# A nanobody against a Leuconostoc xre family transcriptional regulator

The nanobody covers a largely helical surface of an xre family transcriptional regulator from Leuconostoc. The site combines the N-terminal tail, a helix rich in charged side chains, and a second helical patch further along the chain.

Target sequence: MTLKINEKIDEKLNRINKTWYWLSKKSGISLGTLYPIKSGARTQITFSTMEKIADALDVSLDEFRTKK

Starting nanobody: QVQLVESGGALVQPGGSLRLSCAASGFTVRTYAMRWYRQAPGKEREWVAAIYPSGGSTTYEDSVKGRFTISRDDARNTVYLQMNSLKPEDTAVYYCAAFNLRPYSSGGSAGQYRHWGQGTQVTVSS

Computed backbone of the complex, before any changes:
């Protein structure tokens, strides 16, 4: 069973004990963009947005690969 | 009102097994990200495992992966943590928490839910 993109991001936040609000502040992505991702309402996420998320979490973009 | 009640903690010998329970009321566990945390004396509370809504995908902190299994029983509105091959470093008070990915709130943090009251003590010692 594979994690959805919002669940993968949530897992990384859990590992570093941070919140989605922290992610917004750290990545520079507005809550208006980030919270639809959190809820699963937005499943198609631009490369730029994913890059900002990965950089904020200090992880490789490979951590978010579920399909190519 | 949301309530979470942990139970099942005990004194066990190294290598033993134990199953913790987290009974929930005020919400449906199936629709939440349900998580276990633990806190040993003098240490920060740390995330242990999570089970996600929908397909019930599970995630684990690296040191418990392969030994612990998080699961849920929708009929009983209860989440479990099956702990096998217990080690002395697993000694801690164990807490469960609920996090709703769908509402617009702070997410991802341990302790965002104030229903992990007393927790349940697990002690692994000879």
């Amino acid at each position: 069973m594979t994690l959805k993109i919002n669940e993968k991001i949530d897992e990384k936040l859990n590992r570093i004990n941070k919140t989605w609000y922290w992610l917004s502040k750290k990545s520079g992505i507005s809550l208006g963009t980030l919270y639809p991702i959190k809820s699963g309402a937005r499943t198609q996420i631009t490369f730029s947005t994913m890059e900002k998320i990965a950089d904020a979490l200090d992880v490789s973009l490979d951590e978010f690969r579920t399909k190519k | 009102q949301v309530q979470l009640v942990e139970s099942g903690g005990a004194l066990v010998q190294p290598g033993g097994s134990l199953r913790l329970s987290c009974a929930a009321s005020g919400f449906t566990v199936r629709t939440y990200a349900m998580r276990w945390y633990r806190q040993a004396p003098g240490k920060e509370r740390e995330w242990v495992a999570a089970i996600y809504p929908s397909g019930g995908s599970t995630t684990y902190e690296d040191s418990v992966k392969g030994r612990f299994t998080i699961s849920r029983d929708d009929a009983r509105n209860t989440v479990y943590l099956q702990m096998n091959s217990l080690k002395p470093e697993d000694t801690a008070v164990y807490y469960c928490a609920a996090f709703n990915l769908r509402p617009y709130s702070s997410g991802g943090s341990a302790g965002q839910y104030r229903h992990w009251g007393q927790g349940t003590q697990v002690t692994v010692s000879s």

All structures and effects here are computed predictions, with no binding measurements behind them. Numbering is sequential along each chain and follows no antibody scheme.

In the starting design, R35 of CDR1 pairs with target D10, while CDR2 lies against the tail and first helix. Framework residues W47, Y60 and D62 gather around target R15, and CDR3 reaches target W20, Y35 and K38. Each design is made from, and compared with, the best so far, called the parent.

## S106Q

Following S106Q, predicted binding is essentially unaltered. S106 in CDR3 only grazes target Y35, and the longer glutamine finds no lasting partner, so little seems to be at stake here. The parent stays.

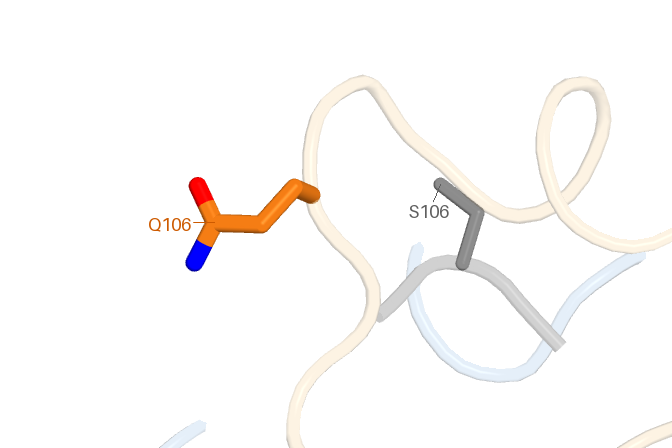
S106Q, with the old binder laid onto the new pose; in all close-ups the old side chain is gray, the new one orange and any nearby target residues blue. These views use one predicted model apiece and draw its polar contacts as dashes; the text goes by what most predictions agree on, which may be fewer bonds.

## F99E

The F99E variant's predicted engagement with the target intensifies. F99 in CDR3 rests against target W20 and K38, and glutamate trades that packing for a salt bridge with the lysine. The pairing apparently outweighs both the nearby like charge of target D10 and binder L101's lost contact with that aspartate. This design becomes the parent.

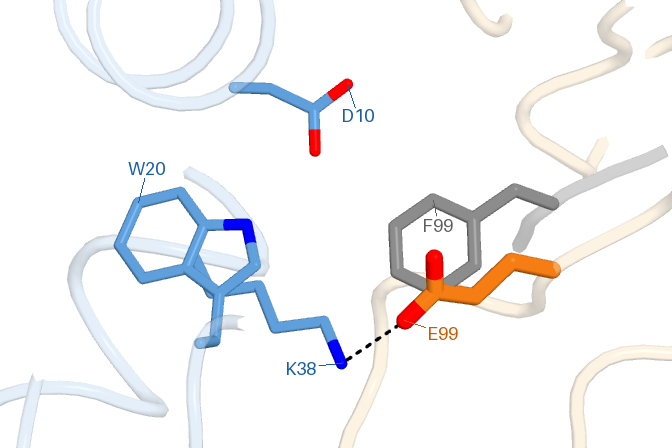
F99E beside target D10, W20 and K38.

## E99R+L101R

After E99R+L101R, the binder is expected to hold the target far more loosely than the parent does. Both CDR3 residues contact target K38 in the parent, whereas the variant cannot be placed reliably. Arginines facing a lysine plausibly repel it, though neither substitution can be blamed alone. Both are dropped.

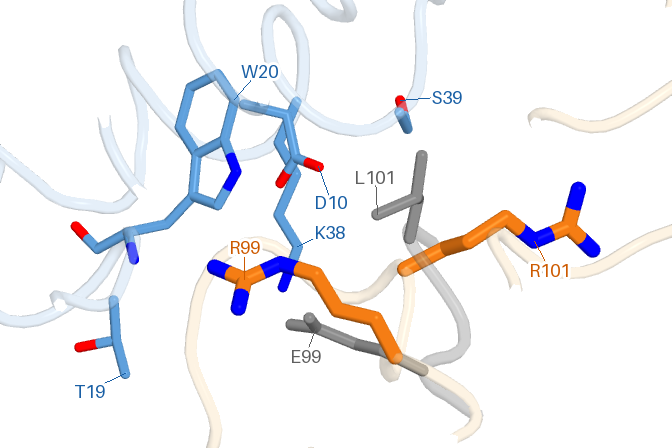
E99R+L101R laid onto the parent's pose, near target D10, W20, K38 and S39.

## Y52K

With Y52K, the modelled interaction is strongly disfavoured. Y52 in CDR2 lies against target E7 and D10 and hydrogen-bonds to the latter, while the variant has no dependable pose. Lysine would seem to suit these acidic neighbours, but its charge probably cannot replace the ring's shape and hydroxyl. Tyrosine stays.

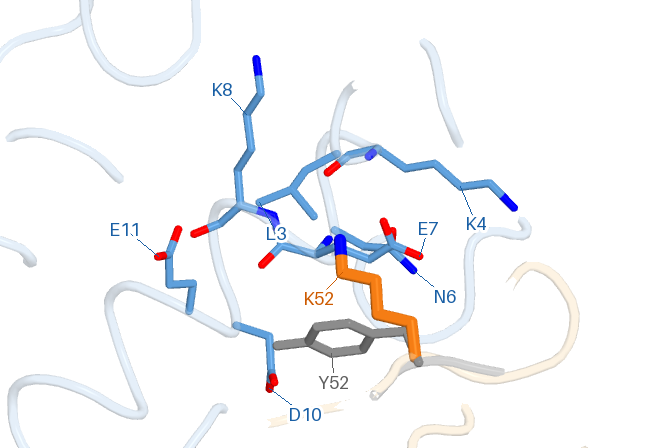
Y52K laid onto the parent's pose, near target E7, D10 and E11.

## L101V

In the presence of L101V, computed binding appears diminished. Leucine leans on target K38, whereas valine makes no stable contact and the pose shifts. The shorter side chain may simply fail to reach, and the parent keeps leucine.

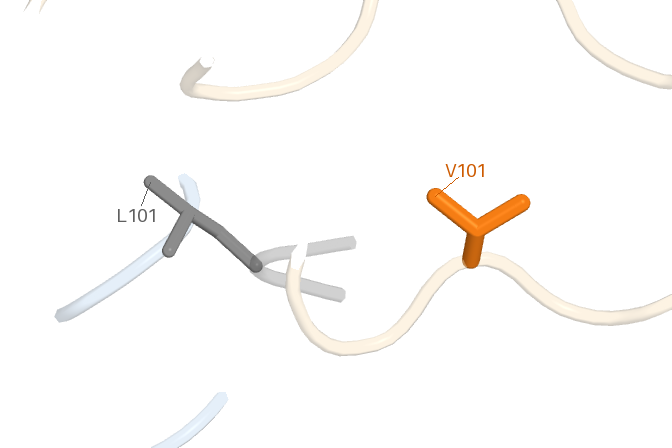
L101V, with the old binder laid onto the new pose.

## S54G+E99R

Following S54G+E99R, predicted binding is greatly reduced, and no reliable pose emerges. S54 in CDR2 has no steady partner in the parent, while E99 pairs with target K38. Charge reversal is a plausible cause, but glycine could also loosen CDR2, and the effects are not separated. Neither is kept.

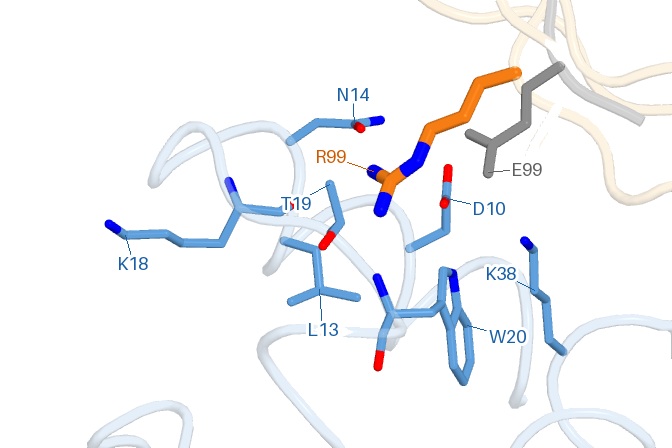
E99R laid onto the parent's pose, near target D10, W20 and K38.

## L101F+S106Q

The L101F+S106Q variant's modelled engagement intensifies. Where leucine touches only target K38, phenylalanine also covers target D10, and its backbone hydrogen-bonds to that of target S39. Binder E99 gains packing against target K38 too. Position 106 has no steady contact before or after, and S106Q alone is neutral in the starting design, which points toward the larger ring. Both substitutions enter the parent.

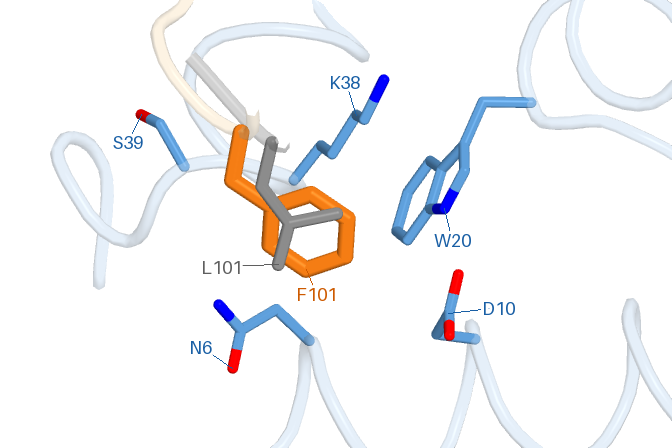
L101F beside target D10, K38 and S39.

## E99I

After E99I, the binder is predicted to grip far more loosely than the parent does. Glutamate both packs against target K38 and forms a salt bridge with it, while isoleucine hardly reaches it. Removing the like charge near target D10 seems poor compensation, and E99 stays.

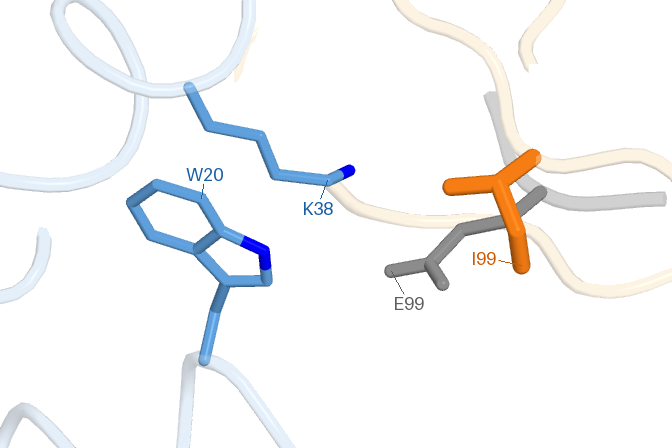
E99I beside target W20 and K38.

## F101R

With F101R, the computed interaction is heavily disfavoured. Arginine keeps neither the ring's packing against target D10 and K38 nor the backbone bond to target S39, and binder P103 loses touch with that serine. A flexible cation probably sits poorly beside the lysine, even with an aspartate nearby. The parent is unchanged.

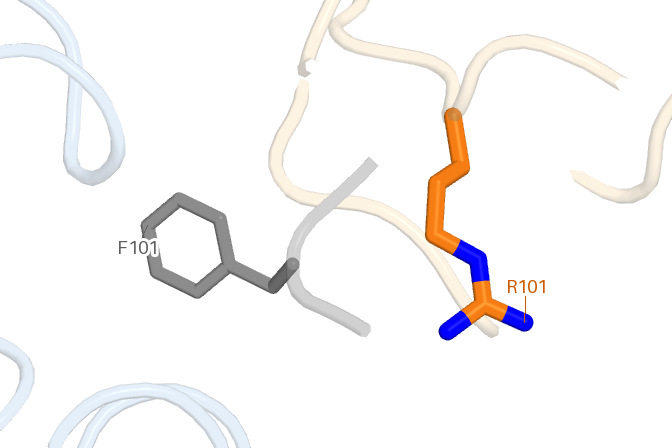
F101R, with the old binder laid onto the new pose.

## S57F+N100M

In the presence of S57F+N100M, predicted binding appears sharply diminished, with no trustworthy pose. In the parent, S57 of CDR2 hydrogen-bonds to target E7, and N100 of CDR3 brushes target K38. Phenylalanine removes a hydroxyl and adds bulk, which could explain the loss, but methionine may contribute. Both are discarded.

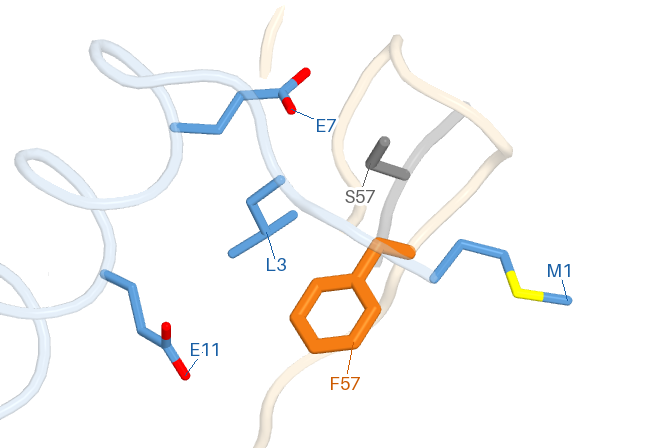
S57F beside target M1, L3, E7 and E11.

## T59I

Following T59I, modelled binding is much reduced. Isoleucine keeps this CDR2 position's packing against target L3 and E11, and binder R35 gains packing with target N14, but binder S57 loses its hydrogen bond to target E7. The extra bulk may disturb the loop's fit. Threonine stays.

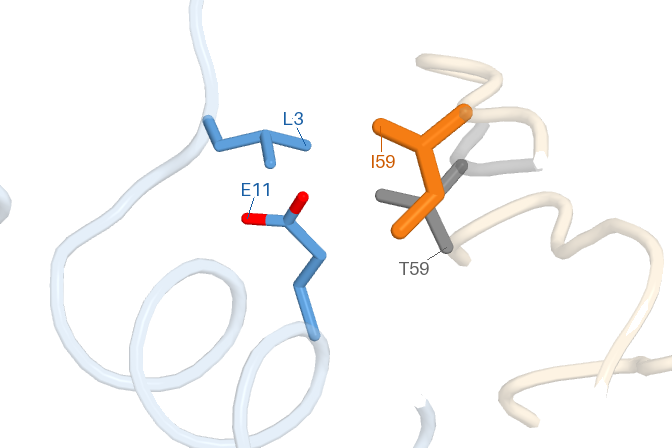
T59I beside target L3 and E11.

## T59N

The T59N variant's predicted engagement fades sharply. Like threonine, asparagine sits against target L3 and E11, and it even adds a hydrogen bond to the glutamate. The contacts do not explain the loss, and the substitution is dropped.

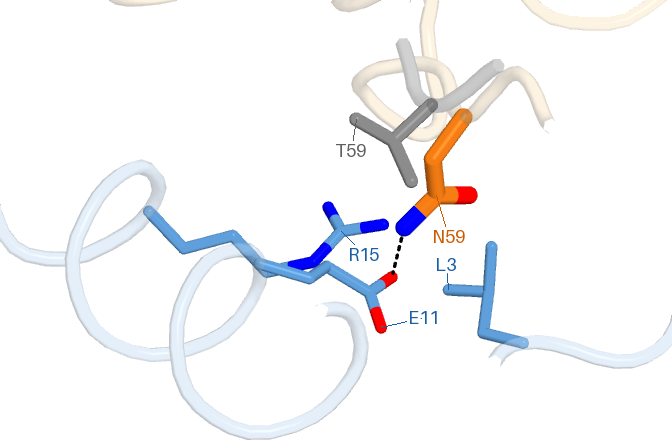
T59N beside target L3, E11 and R15.

## T59K+F101K

After T59K+F101K, the expected hold on the target is far looser than the parent's, and the pose is uncertain. The lysines replace residues that pack against separate patches, T59 on target L3 and E11 and F101 on target D10 and K38. Other substitutions at each position fare badly alone, so either could be responsible. Neither is kept.

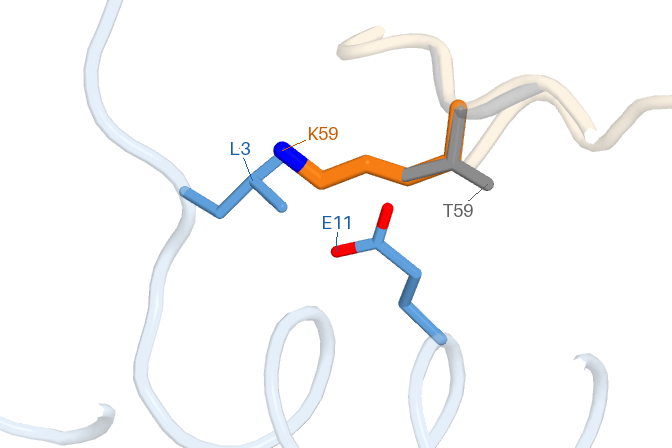
T59K laid onto the parent's pose, near target L3 and E11.

## Y52N

With Y52N, the predicted interaction is strongly disfavoured, and the binder cannot be placed with confidence. Asparagine can form hydrogen bonds but is probably too small to reproduce tyrosine's contacts with target E7 and D10. Together with Y52K, this suggests that polarity alone is insufficient. Y52 remains.

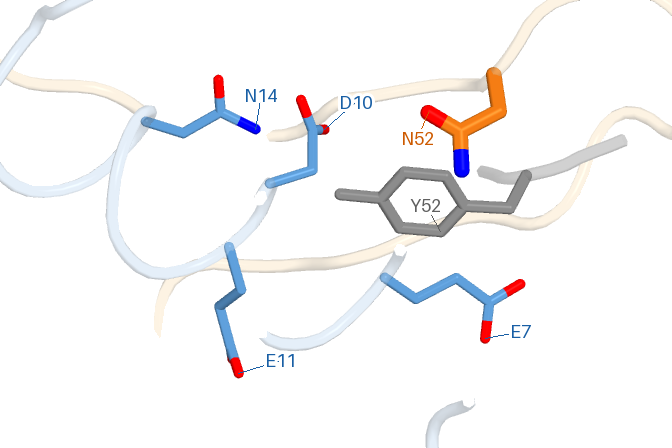
Y52N beside target E7, D10, E11 and N14.

## F101L

In the presence of F101L, computed binding appears diminished. Leucine still touches target K38 but gives up target D10 and the backbone bond to target S39. Binder R102 takes over P103's contact with that serine, P103 meets the lysine instead, and binder R35 gains packing with target N14. Because Q106 is still present, this reversal isolates the benefit of phenylalanine, which stays.

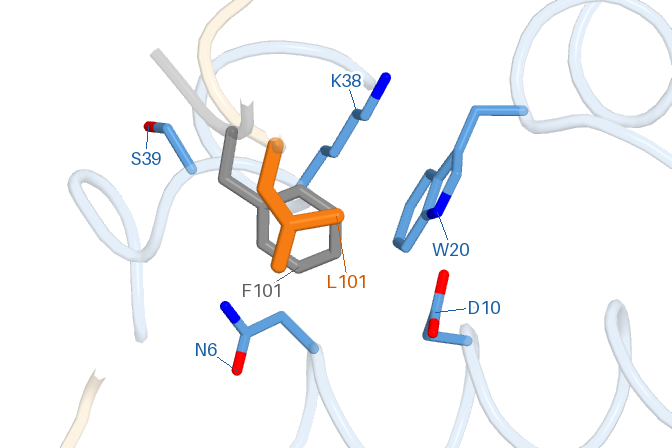
F101L beside target D10, K38 and S39.

## P103E

Following P103E, predicted binding is enhanced. Proline in CDR3 rests on target Y35 and S39, whereas glutamate only skims target K38, and binder E99 loses its packing against that lysine while keeping the salt bridge. These contacts do not account for the gain, although longer-range attraction or a freer backbone might. This design becomes the parent.

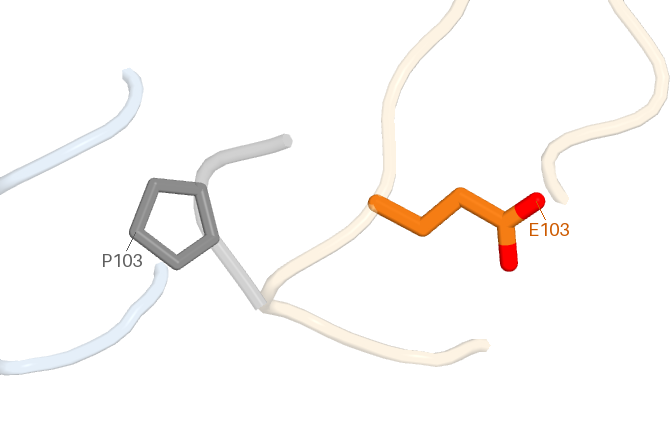
P103E, with the old binder laid onto the new pose.

## Y104R

The Y104R variant's modelled engagement falls steeply. Y104 in CDR3 lies against target Y35, while arginine merely grazes target P36. Losing the contact between aromatic side chains is the likely cost, and tyrosine is retained.

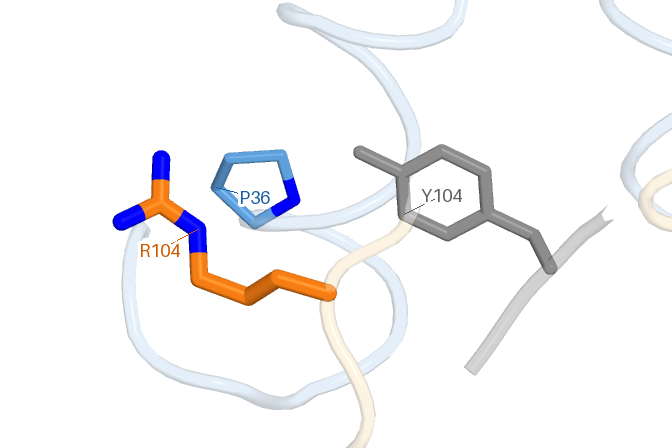
Y104R near target P36, with the old binder laid onto the new pose.

## R35L

After R35L, the binder is predicted to hold on far more loosely than the parent does, with no reliable pose. Binder R35 forms a salt bridge with target D10 and a hydrogen bond with target N14. Leucine can supply neither, which probably removes an anchor on the first helix. Arginine stays.

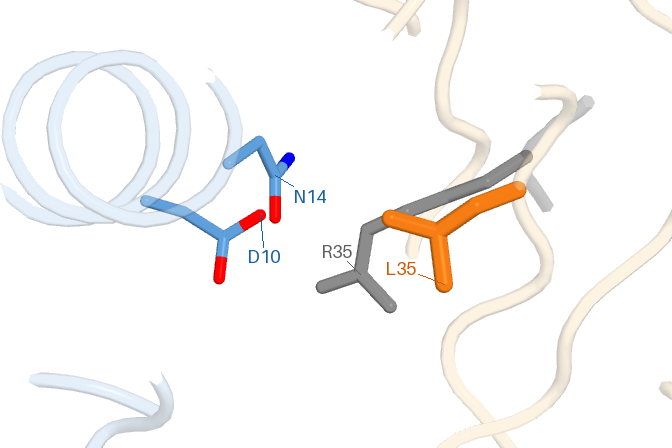
R35L beside target D10 and N14.

## F99E+L101F+P103E+S106Q

The best design overall carries F99E+L101F+P103E+S106Q. It is predicted to bind far better than the starting nanobody, and its interface is modelled with confidence.

Final sequence: QVQLVESGGALVQPGGSLRLSCAASGFTVRTYAMRWYRQAPGKEREWVAAIYPSGGSTTYEDSVKGRFTISRDDARNTVYLQMNSLKPEDTAVYYCAAENFREYSQGGSAGQYRHWGQGTQVTVSS

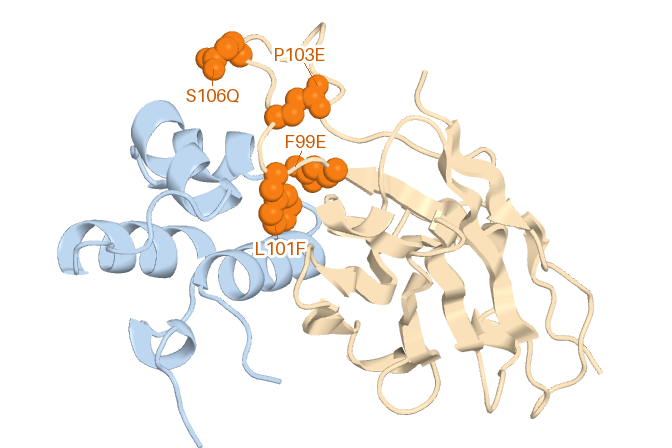
The final complex, with the target pale blue, the binder pale orange and side chains that differ from the start as orange spheres.

## What this target wants from a binder

Along the target's first helix and tail, the predictions favour arginine at binder position 35 for target D10 and N14, tyrosine at 52 for target E7 and D10, and threonine at 59 against target L3 and E11. Binder S57 hydrogen-bonds to target E7, though it is never varied alone. Framework W47, Y60 and D62 maintain their contacts around target R15, but their importance is untested.

In CDR3, the predictions favour glutamate at 99 to pair with target K38, phenylalanine at 101 to span target D10 and K38, and tyrosine at 104 against target Y35. Glutamate is preferred to proline at 103 for unclear reasons, and 106 accepts serine or glutamine.

The predictions argue against shrinking the side chains at 52 and 101, replacing T59 even with similar contacts, or exchanging the salt bridges at binder positions 35 and 99 for aliphatic side chains. Added positive charge is also best avoided at the positions tried: despite the target's acidic first helix, every design that introduces lysine or arginine is predicted to bind far worse.